Designing an antibody Fv against a bacterial thioredoxin family protein

Target: MNKNKLRIELLLASPPTGKCQKLLNMVESIKDEVDRDVKLDVYFAGSSNTKTPSEGYKKAVRSKRIRIPASFVNGEKFSEKKIPKKEDFINKISQY

Starting Fv, numbered sequentially along each chain: VH: EVQLVESGGGLVQPGGSLRLSCAASGFTISGRLMTWVRQAPGKGLEWVSVIYGRGNTYYADSVKGRFTISRHNSKNTLFLQMNSLRAEDTAVYYCARMGVNPESHVWGQGTTVTVSS VL: DIQMTQSPSSLSASVGDRVTITCRASQSILQLLNWYQQKPGKAPKLLIFAASKLLTGAPSRFSGSGSGTDFTLTISSLQPEDFATYYCQQYYSSGSYTFGQGTKLEIK

Modelled complex:
Amino acid sequence: MNKNKLRIELLLASPPTGKCQKLLNMVESIKDEVDRDVKLDVYFAGSSNTKTPSEGYKKAVRSKRIRIPASFVNGEKFSEKKIPKKEDFINKISQY
Amino acid sequence: EVQLVESGGGLVQPGGSLRLSCAASGFTISGRLMTWVRQAPGKGLEWVSVIYGRGNTYYADSVKGRFTISRHNSKNTLFLQMNSLRAEDTAVYYCARMGVNPESHVWGQGTTVTVSS
Amino acid sequence: DIQMTQSPSSLSASVGDRVTITCRASQSILQLLNWYQQKPGKAPKLLIFAASKLLTGAPSRFSGSGSGTDFTLTISSLQPEDFATYYCQQYYSSGSYTFGQGTKLEIK
């Protein structure tokens, strides 16, 4: 079954302030504009995660080199530390 | 079957008003990106307006201030209110779903608006 | 607004020909570009999305390329059913989905 679903995973500080809040706000705006069934999973650094992360997320976090804020699109790391431009994020989404 | 059906076109005098409707079936328009696109006789496609899932609206400069896009979720219907109509608004008007996801793209067959004395 | 300029405006070609249509954006749109086919009296149909990705079910003779400002639609071996008007469209800017003026492809 071809699905219109898209998974976005974010790794943020708790509580999200500064860059982390900015990325979260950007992703909420993107969800409104892309006309997709978006599953947004937000993970907080240093906290237990009760959801099942993607394999790409687990690999990246296991390496201990990932810097926050970080984003993943369908399990593929897209950004870390720096906030991507909204248009670049949408461009990445369009490839799925 | 996913379908969009436009209605409400017709002949109207310059300065007049019309309201176009677009009835959707096979999906719900609530929360979806919906657009209006027009095509003047013998001319190319022109984007007119978009409404995003949470209700933000945008318009082409040529229609800004005169046209209003809206939807009625319980009727599953998109609208285009057209005021202060001009001869250059004469076109076939299509409603369409055309977000970033290509698999959800769907177009209606259009309704004709003619603005003439 | 981002302006989209297509070349040529019209084109005559024979069945079996390789056809190339170009689209230029007034600023970078990354790969956020669609190609549509429209036959007379019909609504447009999406062929290519994200500049180069072929919609499921579209004929493999259609391909797209480009990034930034310059984009190309190619038909590798023209078929009788390919005579139509083709439009590019950008979806880079939130709330602006402008089309090129179209390229009419006619039988020679």
């Amino acid at each position: 079954m071809n699905k219109n679903k898209l998974r976005i995973e974010l790794l943020l500080a708790s509580p999200p302030t500064g860059k982390c809040q900015k990325l979260l706000n950007m992703v909420e705006s993107i969800k409104d504009e892309v006309d997709r069934d978006v599953k947004l999973d937000v993970y907080f650094a240093g906290s237990s995660n009760t959801k099942t992360p993607s394999e790409g997320y687990k690999k990246a976090v296991r390496s201990k080199r990932i810097r926050i804020p970080a984003s993943f699109v369908n399990g593929e790391k897209f950004s870390e530390k720096k906030i991507p431009k909204k248009e670049d994020f949408i461009n990445k989404i369009s490839q799925y | 079957e996913v379908q969009l059906v436009e209605s409400g076109g017709g002949l109207v005098q310059p300065g007049g008003s019309l309201r176009l409707s677009c009835a959707a079936s096979g999906f719900t328009i609530s929360g979806r990106l919906m657009t209006w696109v027009r095509q003047a006789p013998g001319k190319g496609l022109e984007w007119v307006s978009v409404i995003y899932g949470r209700g933000n609206t945008y318009y082409a400069d040529s229609v800004k201030g005169r046209f209003t896009i809206s939807r009625h979720n319980s009727k599953n219907t998109l609208f285009l209110q057209m005021n202060s109509l001009r001869a250059e608004d004469t076109a076939v008007y299509y409603c369409a779903r055309m977000g970033v996801n290509p698999e959800s793209h769907v177009w209606g067959q259009g309704t004709t608006v003619t603005v003439s004395s | 607004d981002i302006q989209m300029t297509q070349s040529p405006s019209s084109l005559s070609a024979s069945v079996g020909d390789r056809v190339t249509i170009t689209c230029r954006a007034s600023q970078s749109i990354l790969q956020l570009l669609n190609w549509y086919q429209q036959k007379p009296g019909k609504a447009p149909k999406l062929l290519i999305f994200a500049a180069s990705k072929l919609l499921t079910g579209a004929p493999s003779r259609f391909s797209g390329s480009g990034s930034g400002t310059d984009f190309t639609l190619t038909i590798s071996s023209l078929q009788p059913e390919d005579f139509a008007t083709y439009y590019c469209q950008q979806y880079y800017s939130s709330g602006s989905y402008t089309f090129g003026q179209g390229t009419k492809l006619e039988i020679k």

All structures and binding outcomes here are computed predictions rather than measurements.

In the starting design, our reference, VH Tyr52 rests against target Glu33, and VL Leu30 against target Glu87, Asp88 and Asn91. Does the VH Tyr52Trp/VL Leu30Phe variant hold the target more tightly?

Result: Seemingly not; its predicted grip loosens greatly. The model cannot place it reliably, though either larger ring might crowd the interface.

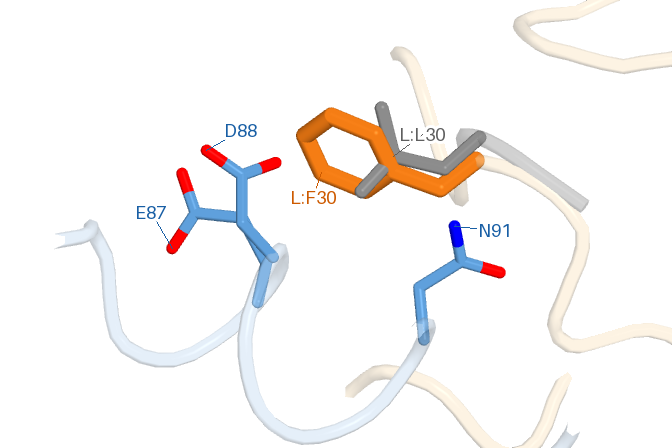
VL Leu30Phe beside target Glu87, Asp88 and Asn91, with the old side chain gray, the new orange and target residues blue. Throughout, dashed lines are the polar contacts of just the one model drawn; the text follows the consensus of the predictions, so the two can differ.

VH Arg97 forms a salt bridge with target Asp35. Is VH Arg97Ser/VL Leu30Tyr, which also replaces the leucine beside target Asn91, predicted to bind more tightly or more loosely?

Result: Far more loosely. Its position is uncertain, but serine cannot supply arginine's charge, and tyrosine may fit poorly.

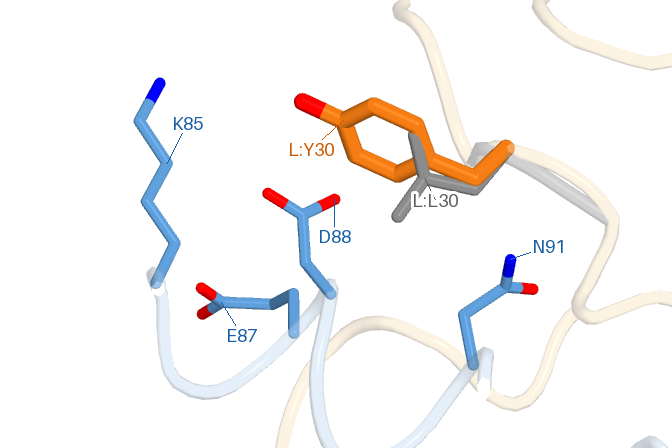
VL Leu30Tyr overlaid on the reference pose, near target Glu87, Asp88 and Asn91.

VH Asn101 hydrogen-bonds to target Asn4 and touches Arg36, while VL Leu32 lies against target Ile90 and Asn91. Does VH Asn101Leu/VL Leu32Ile improve complementarity?

Result: No, predicted binding worsens. No dependable pose emerges. Leucine lacks asparagine's hydrogen-bonding amide, and isoleucine's earlier branching could disturb packing.

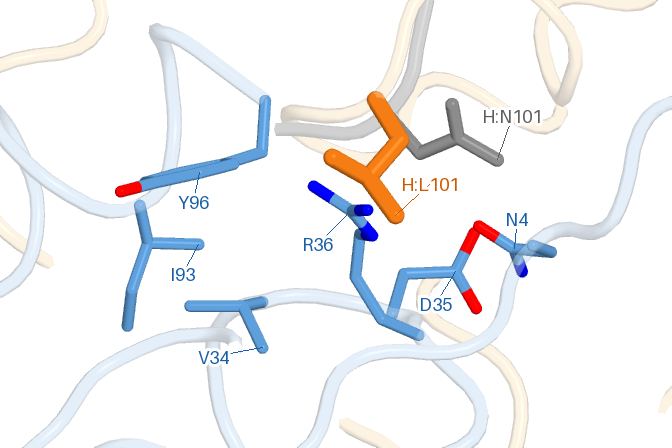
VH Asn101Leu overlaid on the reference pose, near target Asn4, Asp35 and Arg36.

VH Arg32 pairs with target Asp37, and VH Gly99 grazes target Val34 and Asp35. Does VH Arg32Leu/Gly99Tyr bind less well than the reference?

Result: Yes, much less well in the prediction. The new contacts are unresolved; losing a charge pair or squeezing a ring into glycine's space could be responsible.

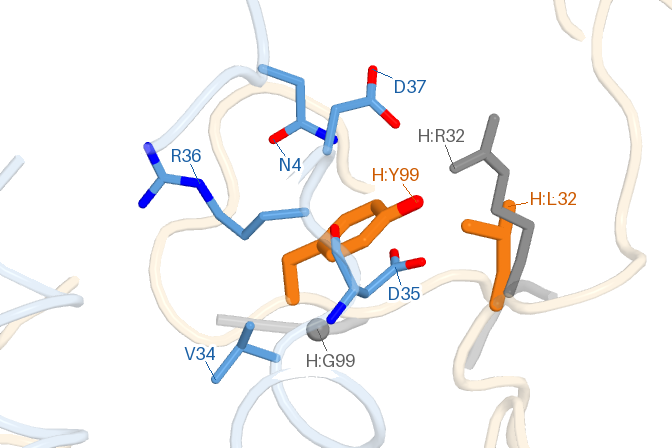
VH Arg32Leu/Gly99Tyr overlaid on the reference pose, near target Val34, Asp35 and Asp37.

VH Arg54 touches target Asp32 and hydrogen-bonds to it through the backbone. Does VH Arg54His/VL Leu30Asn, again changing the leucine beside target Asn91, tighten the hold?

Result: Seemingly not; the modelled hold is far weaker. Without a trustworthy pose, we can only suspect that histidine fits awkwardly or that polar asparagine cannot match leucine's packing.

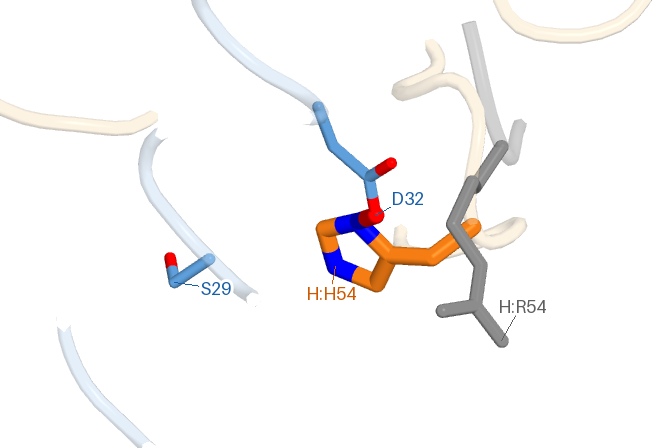
VH Arg54His near target Ser29 and Asp32.

VL Ser94 hydrogen-bonds to target Glu33, next to the Asp32 that VH Arg54 contacts. Should we expect tighter or looser binding from VH Arg54Glu/VL Ser94His?

Result: Much looser, as computed. The arrangement is unclear, but glutamate could be repelled by this acidic patch, and histidine may be too bulky.

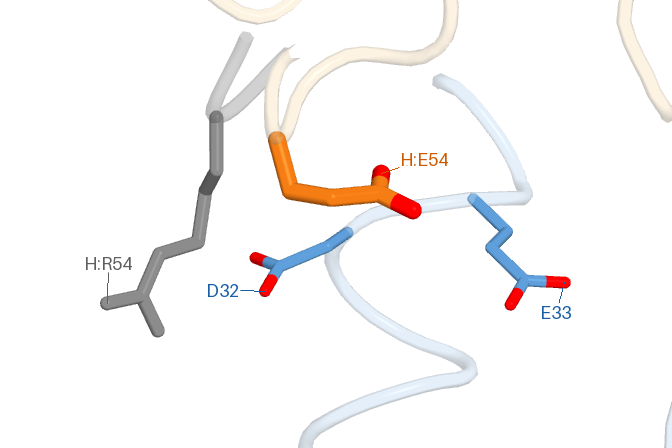
VH Arg54Glu near target Asp32 and Glu33.

Consider again VL Leu32, against target Ile90 and Asn91, and VL Ser94, bonded to target Glu33. Does VL Leu32Met/Ser94Asp make a better match?

Result: No, predicted binding falls sharply. The variant has no reliable placement. Aspartate would confront a like charge, and flexible methionine may pack less snugly.

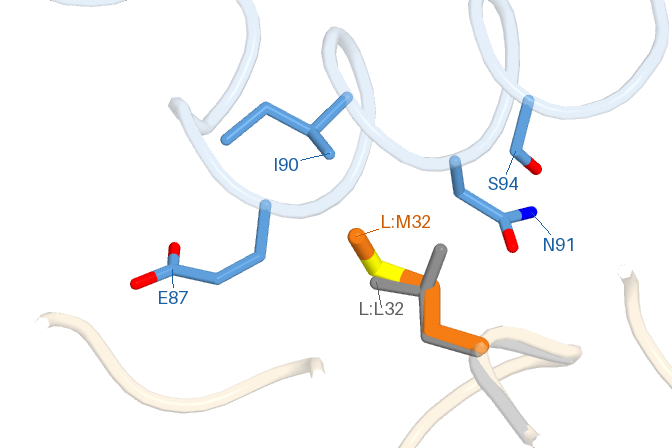
VL Leu32Met overlaid on the reference pose, near target Ile90, Asn91 and Ser94.

VH Tyr52 leans on target Glu33, whereas VH Asn56 has no lasting target contact. Does VH Tyr52Ser/Asn56Asp weaken binding?

Result: Yes, it is predicted to bind less well. Its contacts cannot be established, though removing the ring or adding negative charge near target acids might hurt.

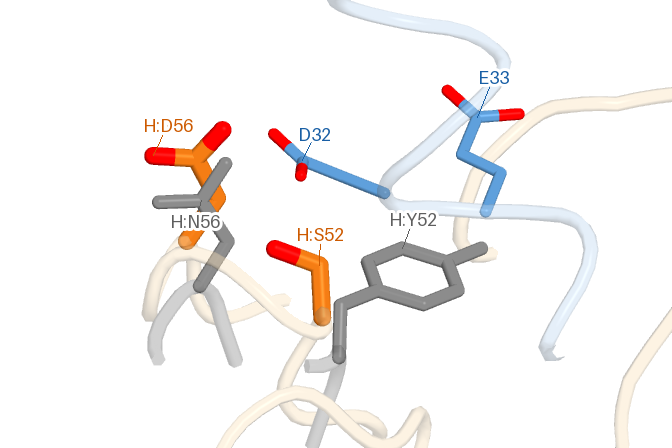
VH Tyr52Ser/Asn56Asp near target Asp32 and Glu33.

VH Leu33 lies against target Asp35 and bonds to it through the backbone; VL Leu30 covers target Glu87, Asp88 and Asn91. Does VH Leu33Gly/VL Leu30Gly grip more firmly?

Result: Seemingly not; the computed grip is much looser. No convincing pose appears. Glycines would strip away packing surface and could make both loops floppier.

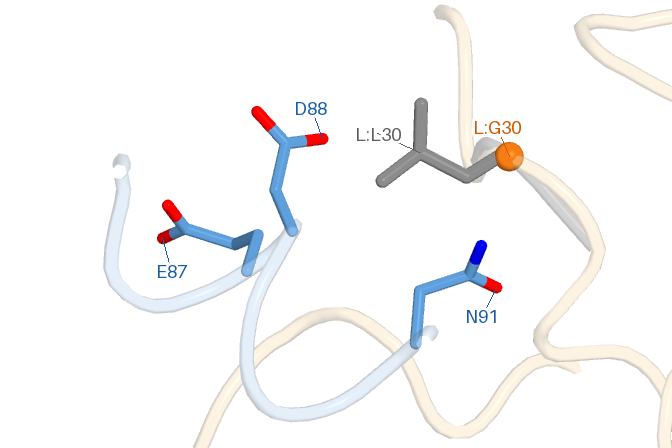
VL Leu30Gly overlaid on the reference pose, near target Glu87, Asp88 and Asn91.

VH Gly53 just brushes target Asp32, and VH Arg97 pairs with target Asp35. Which way does VH Gly53Ser/Arg97His move predicted binding?

Result: Toward a looser hold. The geometry is uncertain, but shorter, mostly neutral histidine probably cannot sustain the salt bridge, and serine may lack room.

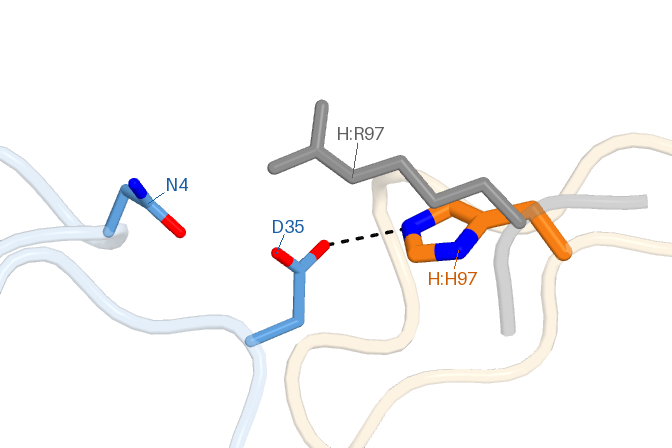
VH Arg97His near target Asn4 and Asp35.

Return to VH Arg54, bonded to target Asp32, and VL Ser94, bonded to target Glu33. Does VH Arg54Ser/VL Ser94Thr improve complementarity?

Result: Yes, predicted binding improves, and this becomes the reference. VH Ser54 keeps the backbone bond to Asp32 and adds side-chain bonding. VL Thr94 keeps the bond to Glu33, packs against it and also bonds to target Lys86. VH Tyr52 now touches Asp32, although VH Val100 loses its backbone bond to target Val34. Small hydroxyl side chains seem to suit these acids, but the credit cannot be divided.

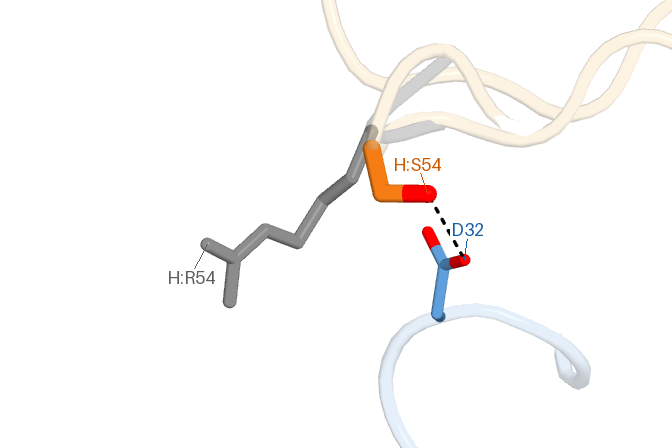
VH Arg54Ser beside target Asp32.

VH Glu103 touches target Lys3, while VL Leu55 makes no steady target contact. Does VH Glu103Tyr/VL Leu55Gln bind less well than the new reference?

Result: No, it is predicted to bind far better, and both mutations are kept. VH Tyr103 spreads across target Lys3, Arg36 and Tyr96, hydrogen-bonding to Tyr96's backbone. VH Val100 reaches target Ile90, and VH Asn101 bonds to target Asp35's backbone. The ring's broad surface is a plausible cause, though VL Gln55, still out of contact, could help indirectly.

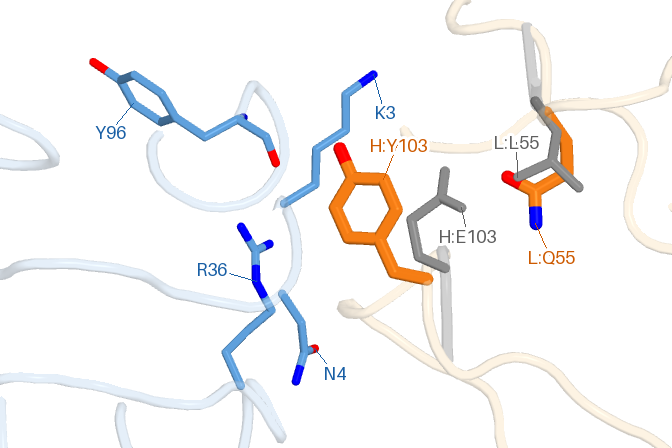
VH Glu103Tyr/VL Leu55Gln with target Lys3, Arg36 and Tyr96.

VH Tyr52 now rests on target Asp32 and Glu33, and VH Val100 on target Val34, Ile90 and Ser94. Does VH Tyr52Lys/Val100Met hold on more tightly?

Result: Seemingly not; predicted binding drops steeply. VH Lys52 finds no stable partner, VH Met100 keeps Val34 and Ile90 but loses Ser94, and VH Leu33 loses its bond to target Asp35. Opposite charge alone apparently cannot replace the ring's packing, although methionine may share the blame.

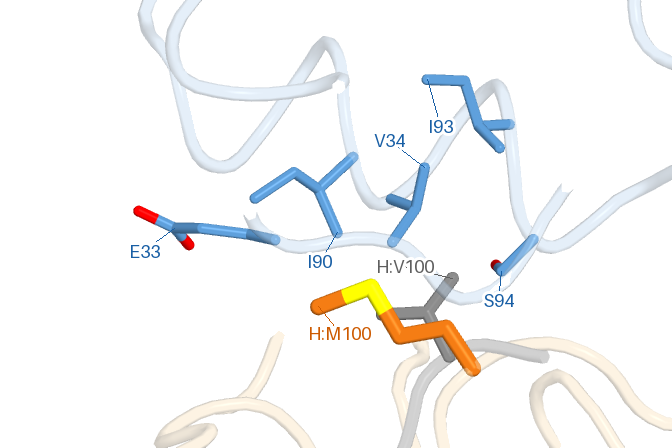
VH Val100Met near target Val34, Ile90 and Ser94.

VH Tyr103 covers target Lys3, Arg36 and Tyr96, and VL Thr94 bonds to target Glu33 and Lys86. Is VH Tyr103His/VL Thr94Leu expected to bind more tightly or more loosely?

Result: Far more loosely. VH His103 makes no steady contact, while VL Leu94 meets target Leu24 and Asn25 instead, suggesting a shifted pose. Both mutations remove hydroxyls that may anchor the interface.

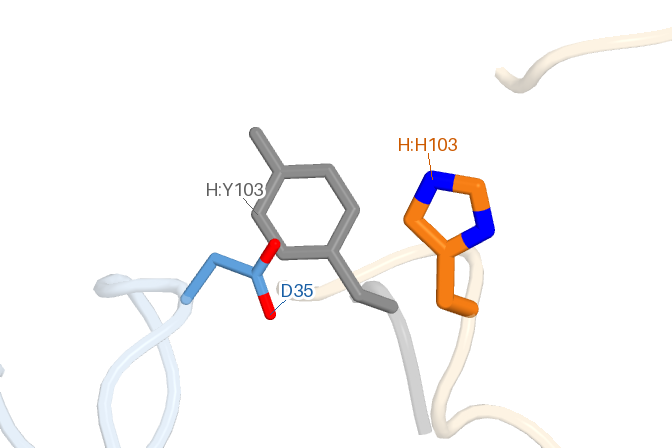
VH Tyr103His near target Asp35, with the old binder overlaid on the new pose.

Neither VH Met98 nor VH His105 consistently touches the target. Does VH Met98Ile/His105Tyr improve the fit?

Result: Yes, modelled binding improves, and both mutations are kept. Neither new residue makes steady target contact. VL Lys53 gains a bond to target Gln95's backbone, while VH Val100 loses target Ile90 and Ser94, and VH Asn101 loses target Arg36. These contacts do not explain the gain; reshaping of CDR-H3 is one possibility.

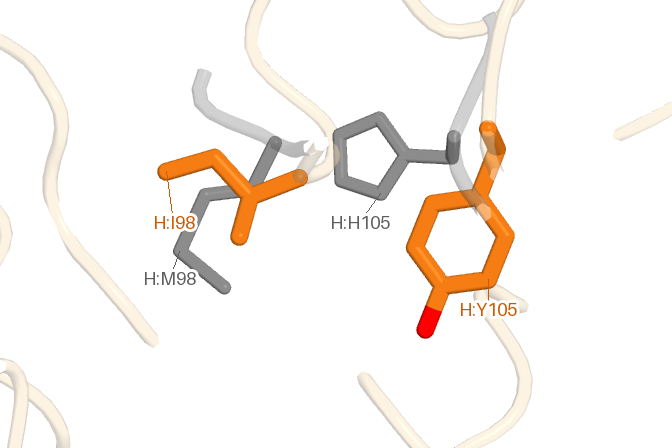
VH Met98Ile/His105Tyr, with no target residue close enough to draw.

The best design combines VH Arg54Ser/Met98Ile/Glu103Tyr/His105Tyr with VL Leu55Gln/Ser94Thr. It has a confidently modelled interface and is predicted to bind far better than the starting Fv.

Final sequence: VH: EVQLVESGGGLVQPGGSLRLSCAASGFTISGRLMTWVRQAPGKGLEWVSVIYGSGNTYYADSVKGRFTISRHNSKNTLFLQMNSLRAEDTAVYYCARIGVNPYSYVWGQGTTVTVSS VL: DIQMTQSPSSLSASVGDRVTITCRASQSILQLLNWYQQKPGKAPKLLIFAASKLQTGAPSRFSGSGSGTDFTLTISSLQPEDFATYYCQQYYSTGSYTFGQGTKLEIK

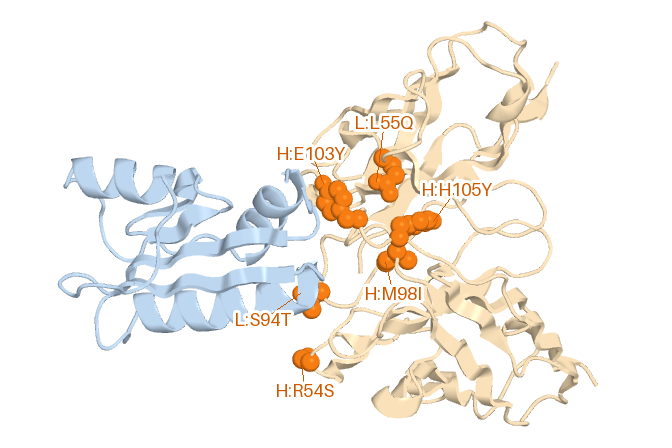
The final complex, with the target pale blue, the binder pale orange and mutated side chains as orange spheres.

What does this target want? Since mutations came in pairs, individual preferences remain inferences. Around target Asp32 and Glu33, the predictions favor small hydroxyl side chains at VH 54 and VL 94, alongside VH Tyr52. Target Asp35 is held by positively charged VH Arg97, polar VH Asn101 and VH Leu33, with compact VH Val100 on neighboring Val34. Tyrosine at VH 103 suits target Lys3, Arg36 and Tyr96, while leucines at VL 30 and 32 cover the target helix around Asn91.

The predictions argue against placing acids opposite target Asp32 and Glu33, adding bulk at VH 99 or VL 94, and replacing those leucines, those tyrosines or VH Arg97.